# Mutational analysis of a nanobody designed against a PIN domain-containing protein

The target was a bacterial PIN domain-containing protein.

Target sequence: MRILLDTHAFLWALMEPGQLSSRALGLLEDDSTEIMVSAASAWEIATKSRLGKLPGAKRVVADYPAALHGLGAMQLSITTEHALKAGMWPADHRDPFDRMLAAQSDWEKLPLVSCDPAMEQFDIEVIW

Starting nanobody, numbered sequentially like the target: EVQLVESGGGLVQPGGSLRLSCAASGFGFLFSFMSWVRQAPGKGLEWVATITGVIGDTYYVDSVKGRFTISRDNAKKSLYLQMNSLRAEDTAVYYCARVAGLLEYPRDINYIDHRGQGTLVTVSS

All structures and effects were computed rather than measured, with each effect reflecting how a predictive model rated the interface.

## The CDR2 salt bridge and the hydrophobic patch

The first design, D57E, was predicted to be harmless but no improvement, so the starting nanobody remained the incumbent. Binder Asp57, in CDR2, formed a salt bridge with target Arg59. The longer glutamate kept this charge pair and also lay against the arginine, while binder Ile55 gained a contact with target Met15.

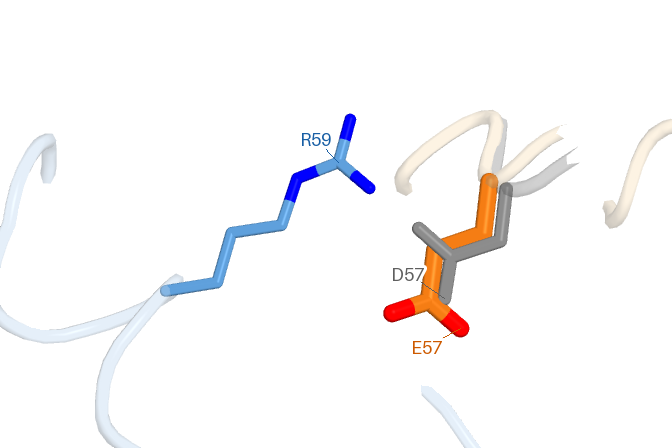
The D57E mutation beside target Arg59, with the old side chain in gray, the new one in orange and the target in blue. Dashes in these pictures mark polar contacts in a single prediction; the text counts only contacts that most of the models share.

The CDR1 mutation L30I was predicted to bind worse and was dropped. Binder Leu30 only grazed target Gly70, and isoleucine made similarly faint contact with target Leu28 and Leu71. Binder Lys77 even gained a salt bridge with target Asp31, so the contacts did not explain the loss.

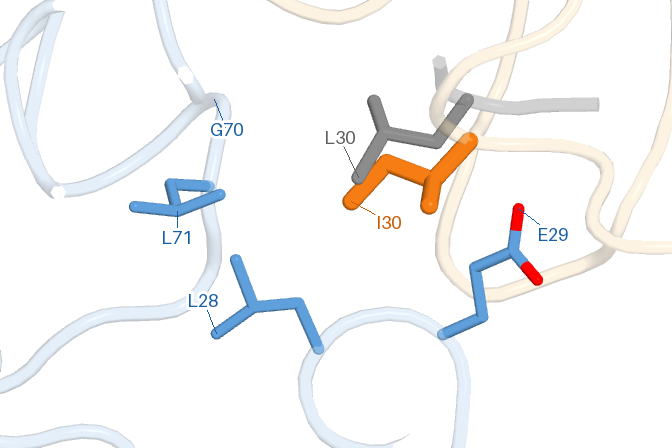
The L30I mutation with target Leu28, Glu29, Gly70 and Leu71.

L30Y/V54L underperformed the incumbent in silico by a wide margin. Unlike the peripheral Leu30, binder Val54 in CDR2 had rested on a hydrophobic patch made of target Leu14, Gly70 and Leu71. The mutant could not be placed reliably on the target. Added bulk may have spoiled the fit, but either mutation could have been responsible.

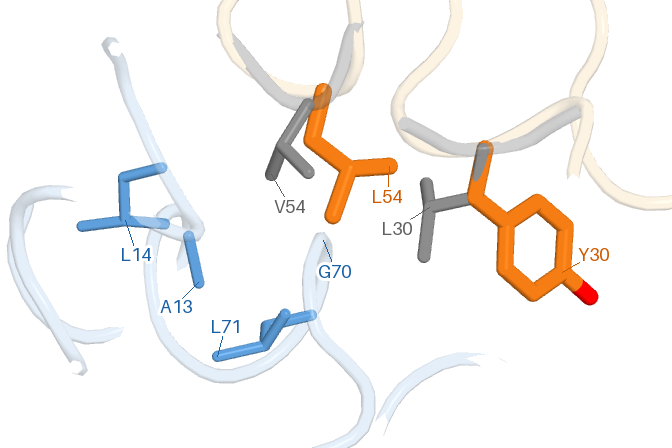
L30Y/V54L laid onto the earlier design's pose, with target Ala13, Leu14, Gly70 and Leu71.

For G28Y/F33L, both in CDR1, the predicted effect was strongly negative. Binder Gly28 had brushed target Glu29, and binder Phe33 had lain against target Pro17, a ring-on-ring pairing common in proteins. No dependable complex emerged, leaving it unclear whether the cost came from removing the ring at position 33 or adding one at position 28.

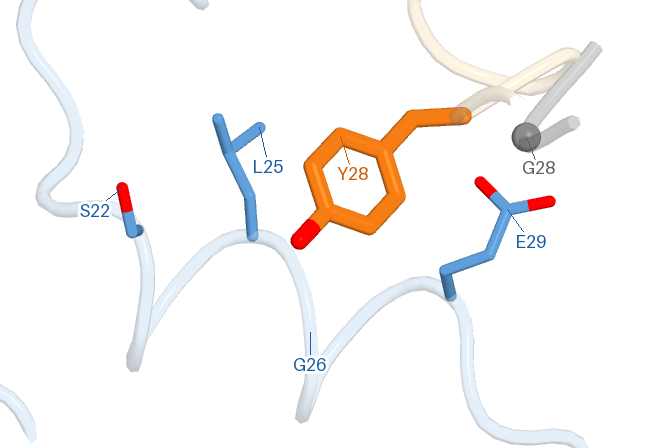
The G28Y mutation of G28Y/F33L, with target Ser22, Leu25, Gly26 and Glu29.

G28Y/L103Y gave a large predicted loss. Binder Leu103, in CDR3, had leaned on target Glu16, but the mutant's binding mode was too uncertain to show what replaced that contact. Because this design shared G28Y with the previous one, Tyr28 was a plausible common cause, although it was not tested alone.

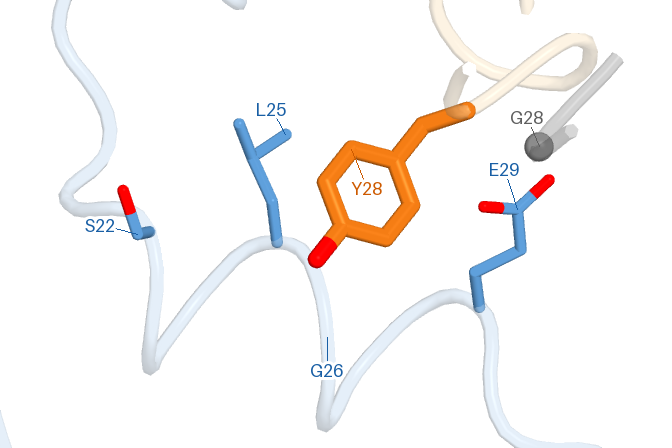
The G28Y mutation of G28Y/L103Y, with target Ser22, Leu25, Gly26 and Glu29.

D57N was predicted to be very harmful. Asparagine is about the size of aspartate but has no charge with which to form the salt bridge to target Arg59, and the nanobody no longer had a well-defined position on the target. Set beside the tolerated glutamate, this suggested that negative charge mattered more than length at binder position 57.

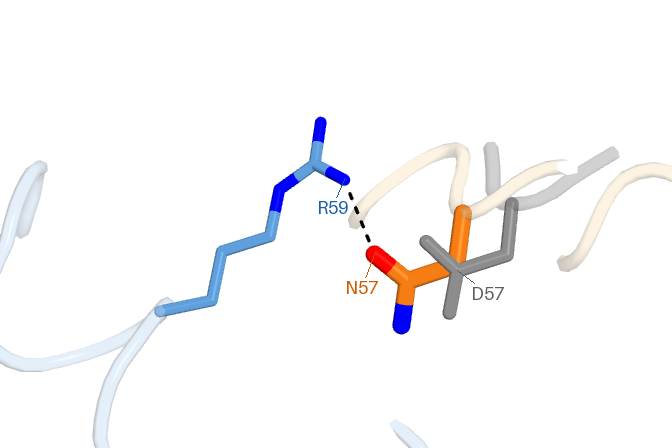
The D57N mutation beside target Arg59.

## The CDR loops in and around the contact surface

G56Q, in CDR2, was predicted to bind better and became the new incumbent. Neither the original glycine nor the glutamine made a persistent contact with the target, so the contacts offered no explanation. Replacing glycine restricts backbone freedom, which may have steadied the loop carrying binder Val54, Ile55 and Asp57.

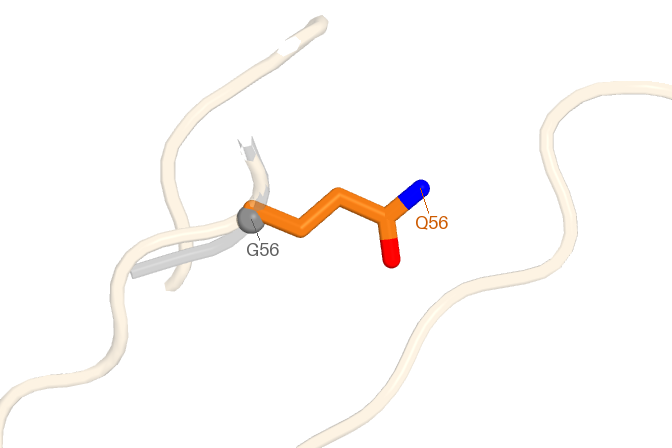
The G56Q mutation, with no target residue close enough to be drawn.

Built on the Gln56 incumbent, V54W/I55R was predicted to bind far worse. Both original binder residues had touched target Leu14, and Ile55 had also lain along target Arg59. The mutant yielded no trustworthy arrangement of the two proteins. Tryptophan may have been too large for the hydrophobic patch, or the new arginine may have been repelled by target Arg59.

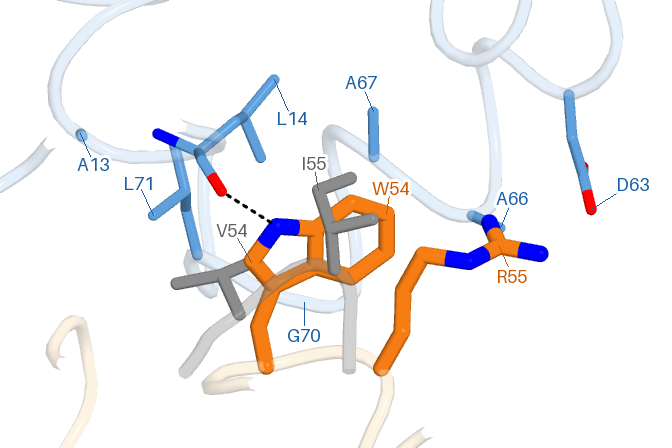
V54W/I55R with target residues including Leu14, Asp63, Ala67, Gly70 and Leu71.

G28Q/F31I had a strongly negative predicted effect. Whereas binder Gly28 sat at the rim, binder Phe31 had been lodged among target Ala13, Pro17, Leu25, Leu28, Glu29 and Leu71. The smaller, branched isoleucine would probably fill this mostly nonpolar pocket less well. However, the mutant's placement was uncertain, and a contribution from Gln28 could not be excluded.

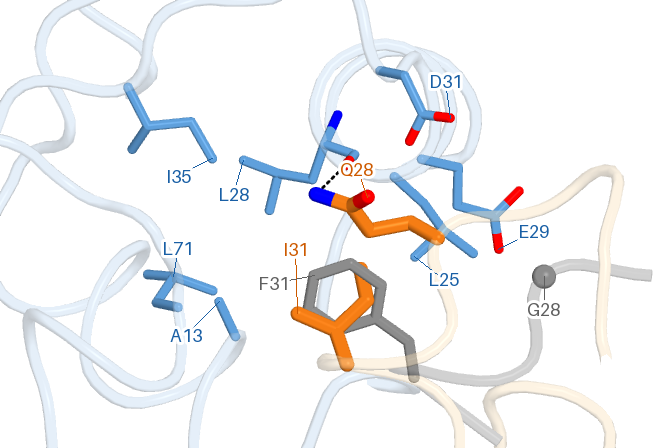
G28Q/F31I with target residues including Ala13, Leu25, Leu28, Glu29 and Leu71.

D57E/P106A greatly outperformed the incumbent in silico, and both mutations were carried forward alongside G56Q. Binder Glu57 again kept the salt bridge and lay against target Arg59, while binder position 106, in CDR3, made no lasting target contact as either proline or alanine. Binder Ile55 exchanged its packing against target Arg59 for contact with target Met15, and binder Leu102 reached target Gln19.

Since D57E alone had been neutral in the starting nanobody, the gain may have arisen from a change in CDR3 shape on removal of the proline, or from Glu57 acting together with Gln56 or Ala106. No design separated these possibilities.

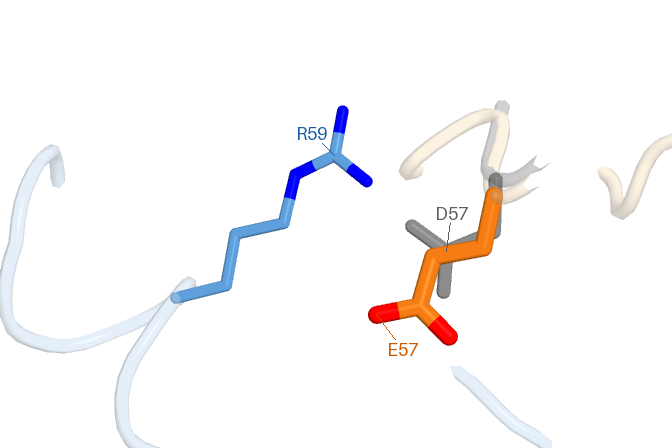
The D57E mutation of D57E/P106A, beside target Arg59.

## Side chains facing target residues 13 to 19 and Arg59

Against this incumbent, V54M produced a large predicted loss. Binder Met54 touched the same target residues as the valine, namely Leu14, Gly70 and Leu71, so no lost partner accounted for the result. The patch may suit a short, rigid side chain better than a long, flexible one, a reading consistent with the double mutants that carried leucine or tryptophan here.

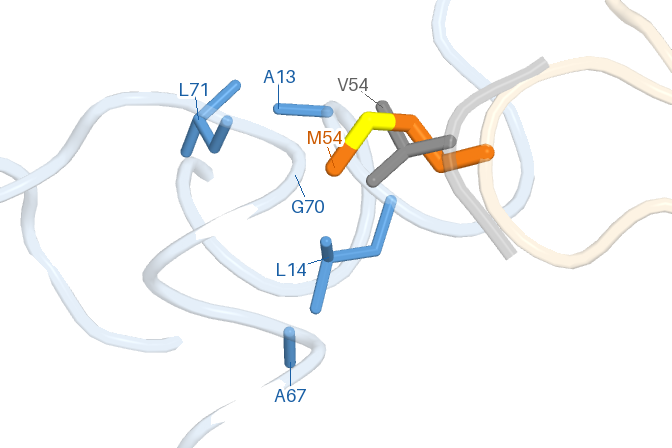
The V54M mutation with target Ala13, Leu14, Ala67, Gly70 and Leu71.

E57W was predicted to be severely harmful. The tryptophan spread over target Met15, Arg59 and Val60 and formed a hydrogen bond with target Asp63. Binder Ile55 shifted from target Met15 to Asp63 and Ala67, and binder Tyr59 gained a hydrogen bond to target Arg59.

The salt bridge was gone, however, and target Gly18 lost both its backbone hydrogen bond with binder Gly101 and its contact with binder Leu102. The new contacts around CDR2 apparently could not make up for the missing charge and the disturbance to CDR3.

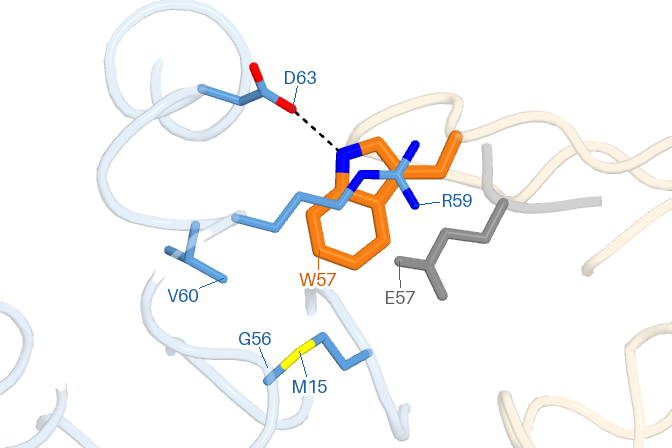
The E57W mutation with target Met15, Gly56, Arg59, Val60 and Asp63.

The CDR1 design F31N/F33Y underperformed heavily in silico. It placed a small polar amide where binder Phe31 had filled the nonpolar pocket, and added a hydroxyl to the ring facing target Pro17. The complex could not be modelled with confidence, and either mutation might have disrupted it.

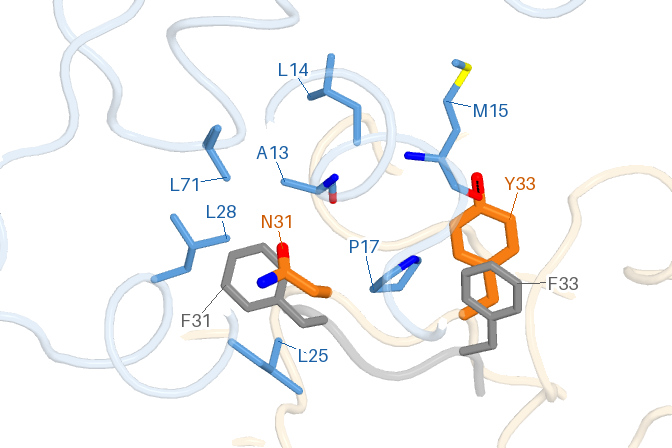
F31N/F33Y with target residues including Ala13, Pro17, Leu25, Leu28 and Leu71.

For G28S/L102R the predicted effect was about neutral, and the incumbent was retained. Binder Ser28 made fuller contact with target Glu29 than glycine had, while binder Arg102 kept the leucine's contact with target Gly18 but not with Gln19. Elsewhere in the binder, Phe33 gained target Met15 and Phe31 lost target Ala13. Both mutations may have been tolerated, or their effects may have cancelled.

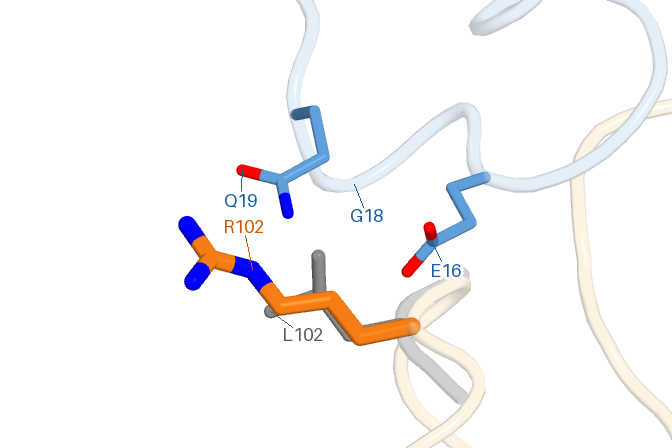
The L102R mutation with target Glu16, Gly18 and Gln19.

F33Y on its own was predicted to bind far worse. Binder Tyr33 stayed against target Pro17 and added a hydrogen bond to the backbone of target Met15, so the contacts gave no evident reason for the loss. The hydroxyl may have cost more to remove from water than its new bond repaid. This mutation could therefore have been sufficient to cause the loss predicted for F31N/F33Y.

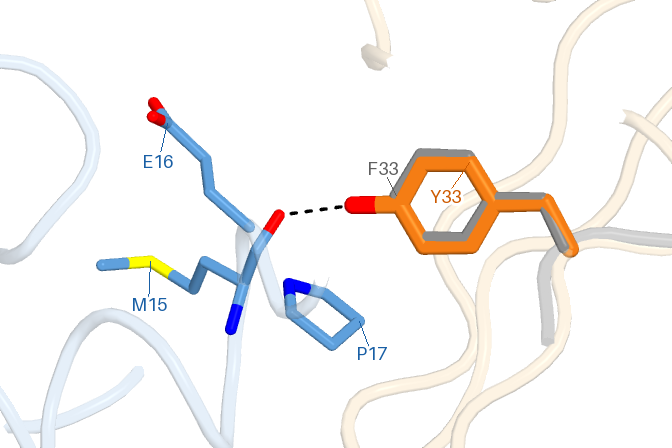
The F33Y mutation with target Met15, Glu16 and Pro17.

E57Y/L102W brought a large predicted loss. Binder Tyr57 still touched target Arg59 but could not form the salt bridge, and binder Trp102 lay on target Pro17 and Gly18 in place of Gly18 and Gln19. A backbone hydrogen bond appeared between binder Ile55 and target Leu14, while that between binder Gly101 and target Gly18 disappeared. The pattern resembled E57W and fitted a need for an acid at position 57, although Trp102 may also have contributed.

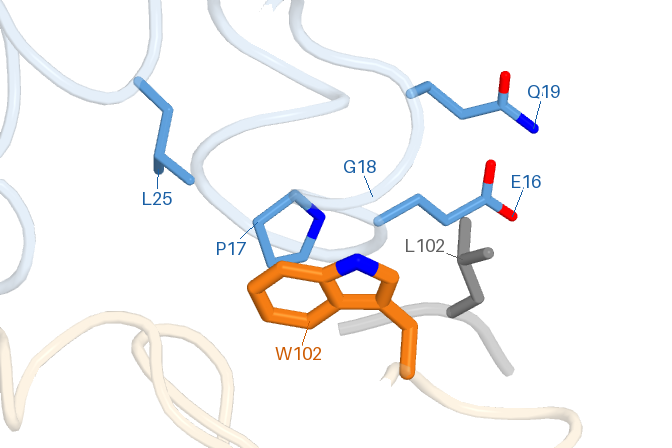
The L102W mutation with target Glu16, Pro17, Gly18, Gln19 and Leu25.

## The interface as a whole

The best design overall was G56Q/D57E/P106A. It was predicted to bind far better than the starting nanobody, and its interface was modelled with confidence.

Final sequence: EVQLVESGGGLVQPGGSLRLSCAASGFGFLFSFMSWVRQAPGKGLEWVATITGVIQETYYVDSVKGRFTISRDNAKKSLYLQMNSLRAEDTAVYYCARVAGLLEYARDINYIDHRGQGTLVTVSS

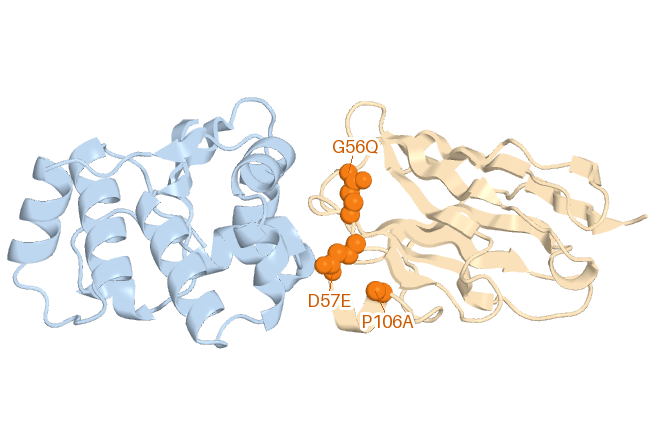
The whole final complex, with the target in pale blue, the binder in pale orange and the side chains that differ from the start as orange spheres.

The predictions favored a binder with a closely fitted hydrophobic core and an acid beside it. In CDR1, Phe31 filled the pocket lined by target Leu25, Leu28 and Leu71, although it was never mutated alone, and phenylalanine was strongly preferred to tyrosine at position 33, against target Pro17. In CDR2, the compact Val54 and nonpolar Ile55 covered target Leu14, and position 57 called for aspartate or glutamate to pair with target Arg59. CDR3 met target Glu16, Gly18 and Gln19 through the Gly101 backbone and the side chains of Leu102 and Leu103. Outside the direct contacts, the predictions favored binder Gln56, and Ala106 in combination with Glu57.

The predictions argued against removing the binder's charge at position 57, enlarging Val54 or adding a hydroxyl to Phe33, and less strongly against isoleucine at position 30. On the weaker evidence of double mutants, they also discouraged large residues at position 28, smaller ones at position 31 and arginine at position 55. Extra contacts were a poor guide to predicted binding, as several designs gained hydrogen bonds or a salt bridge and still underperformed.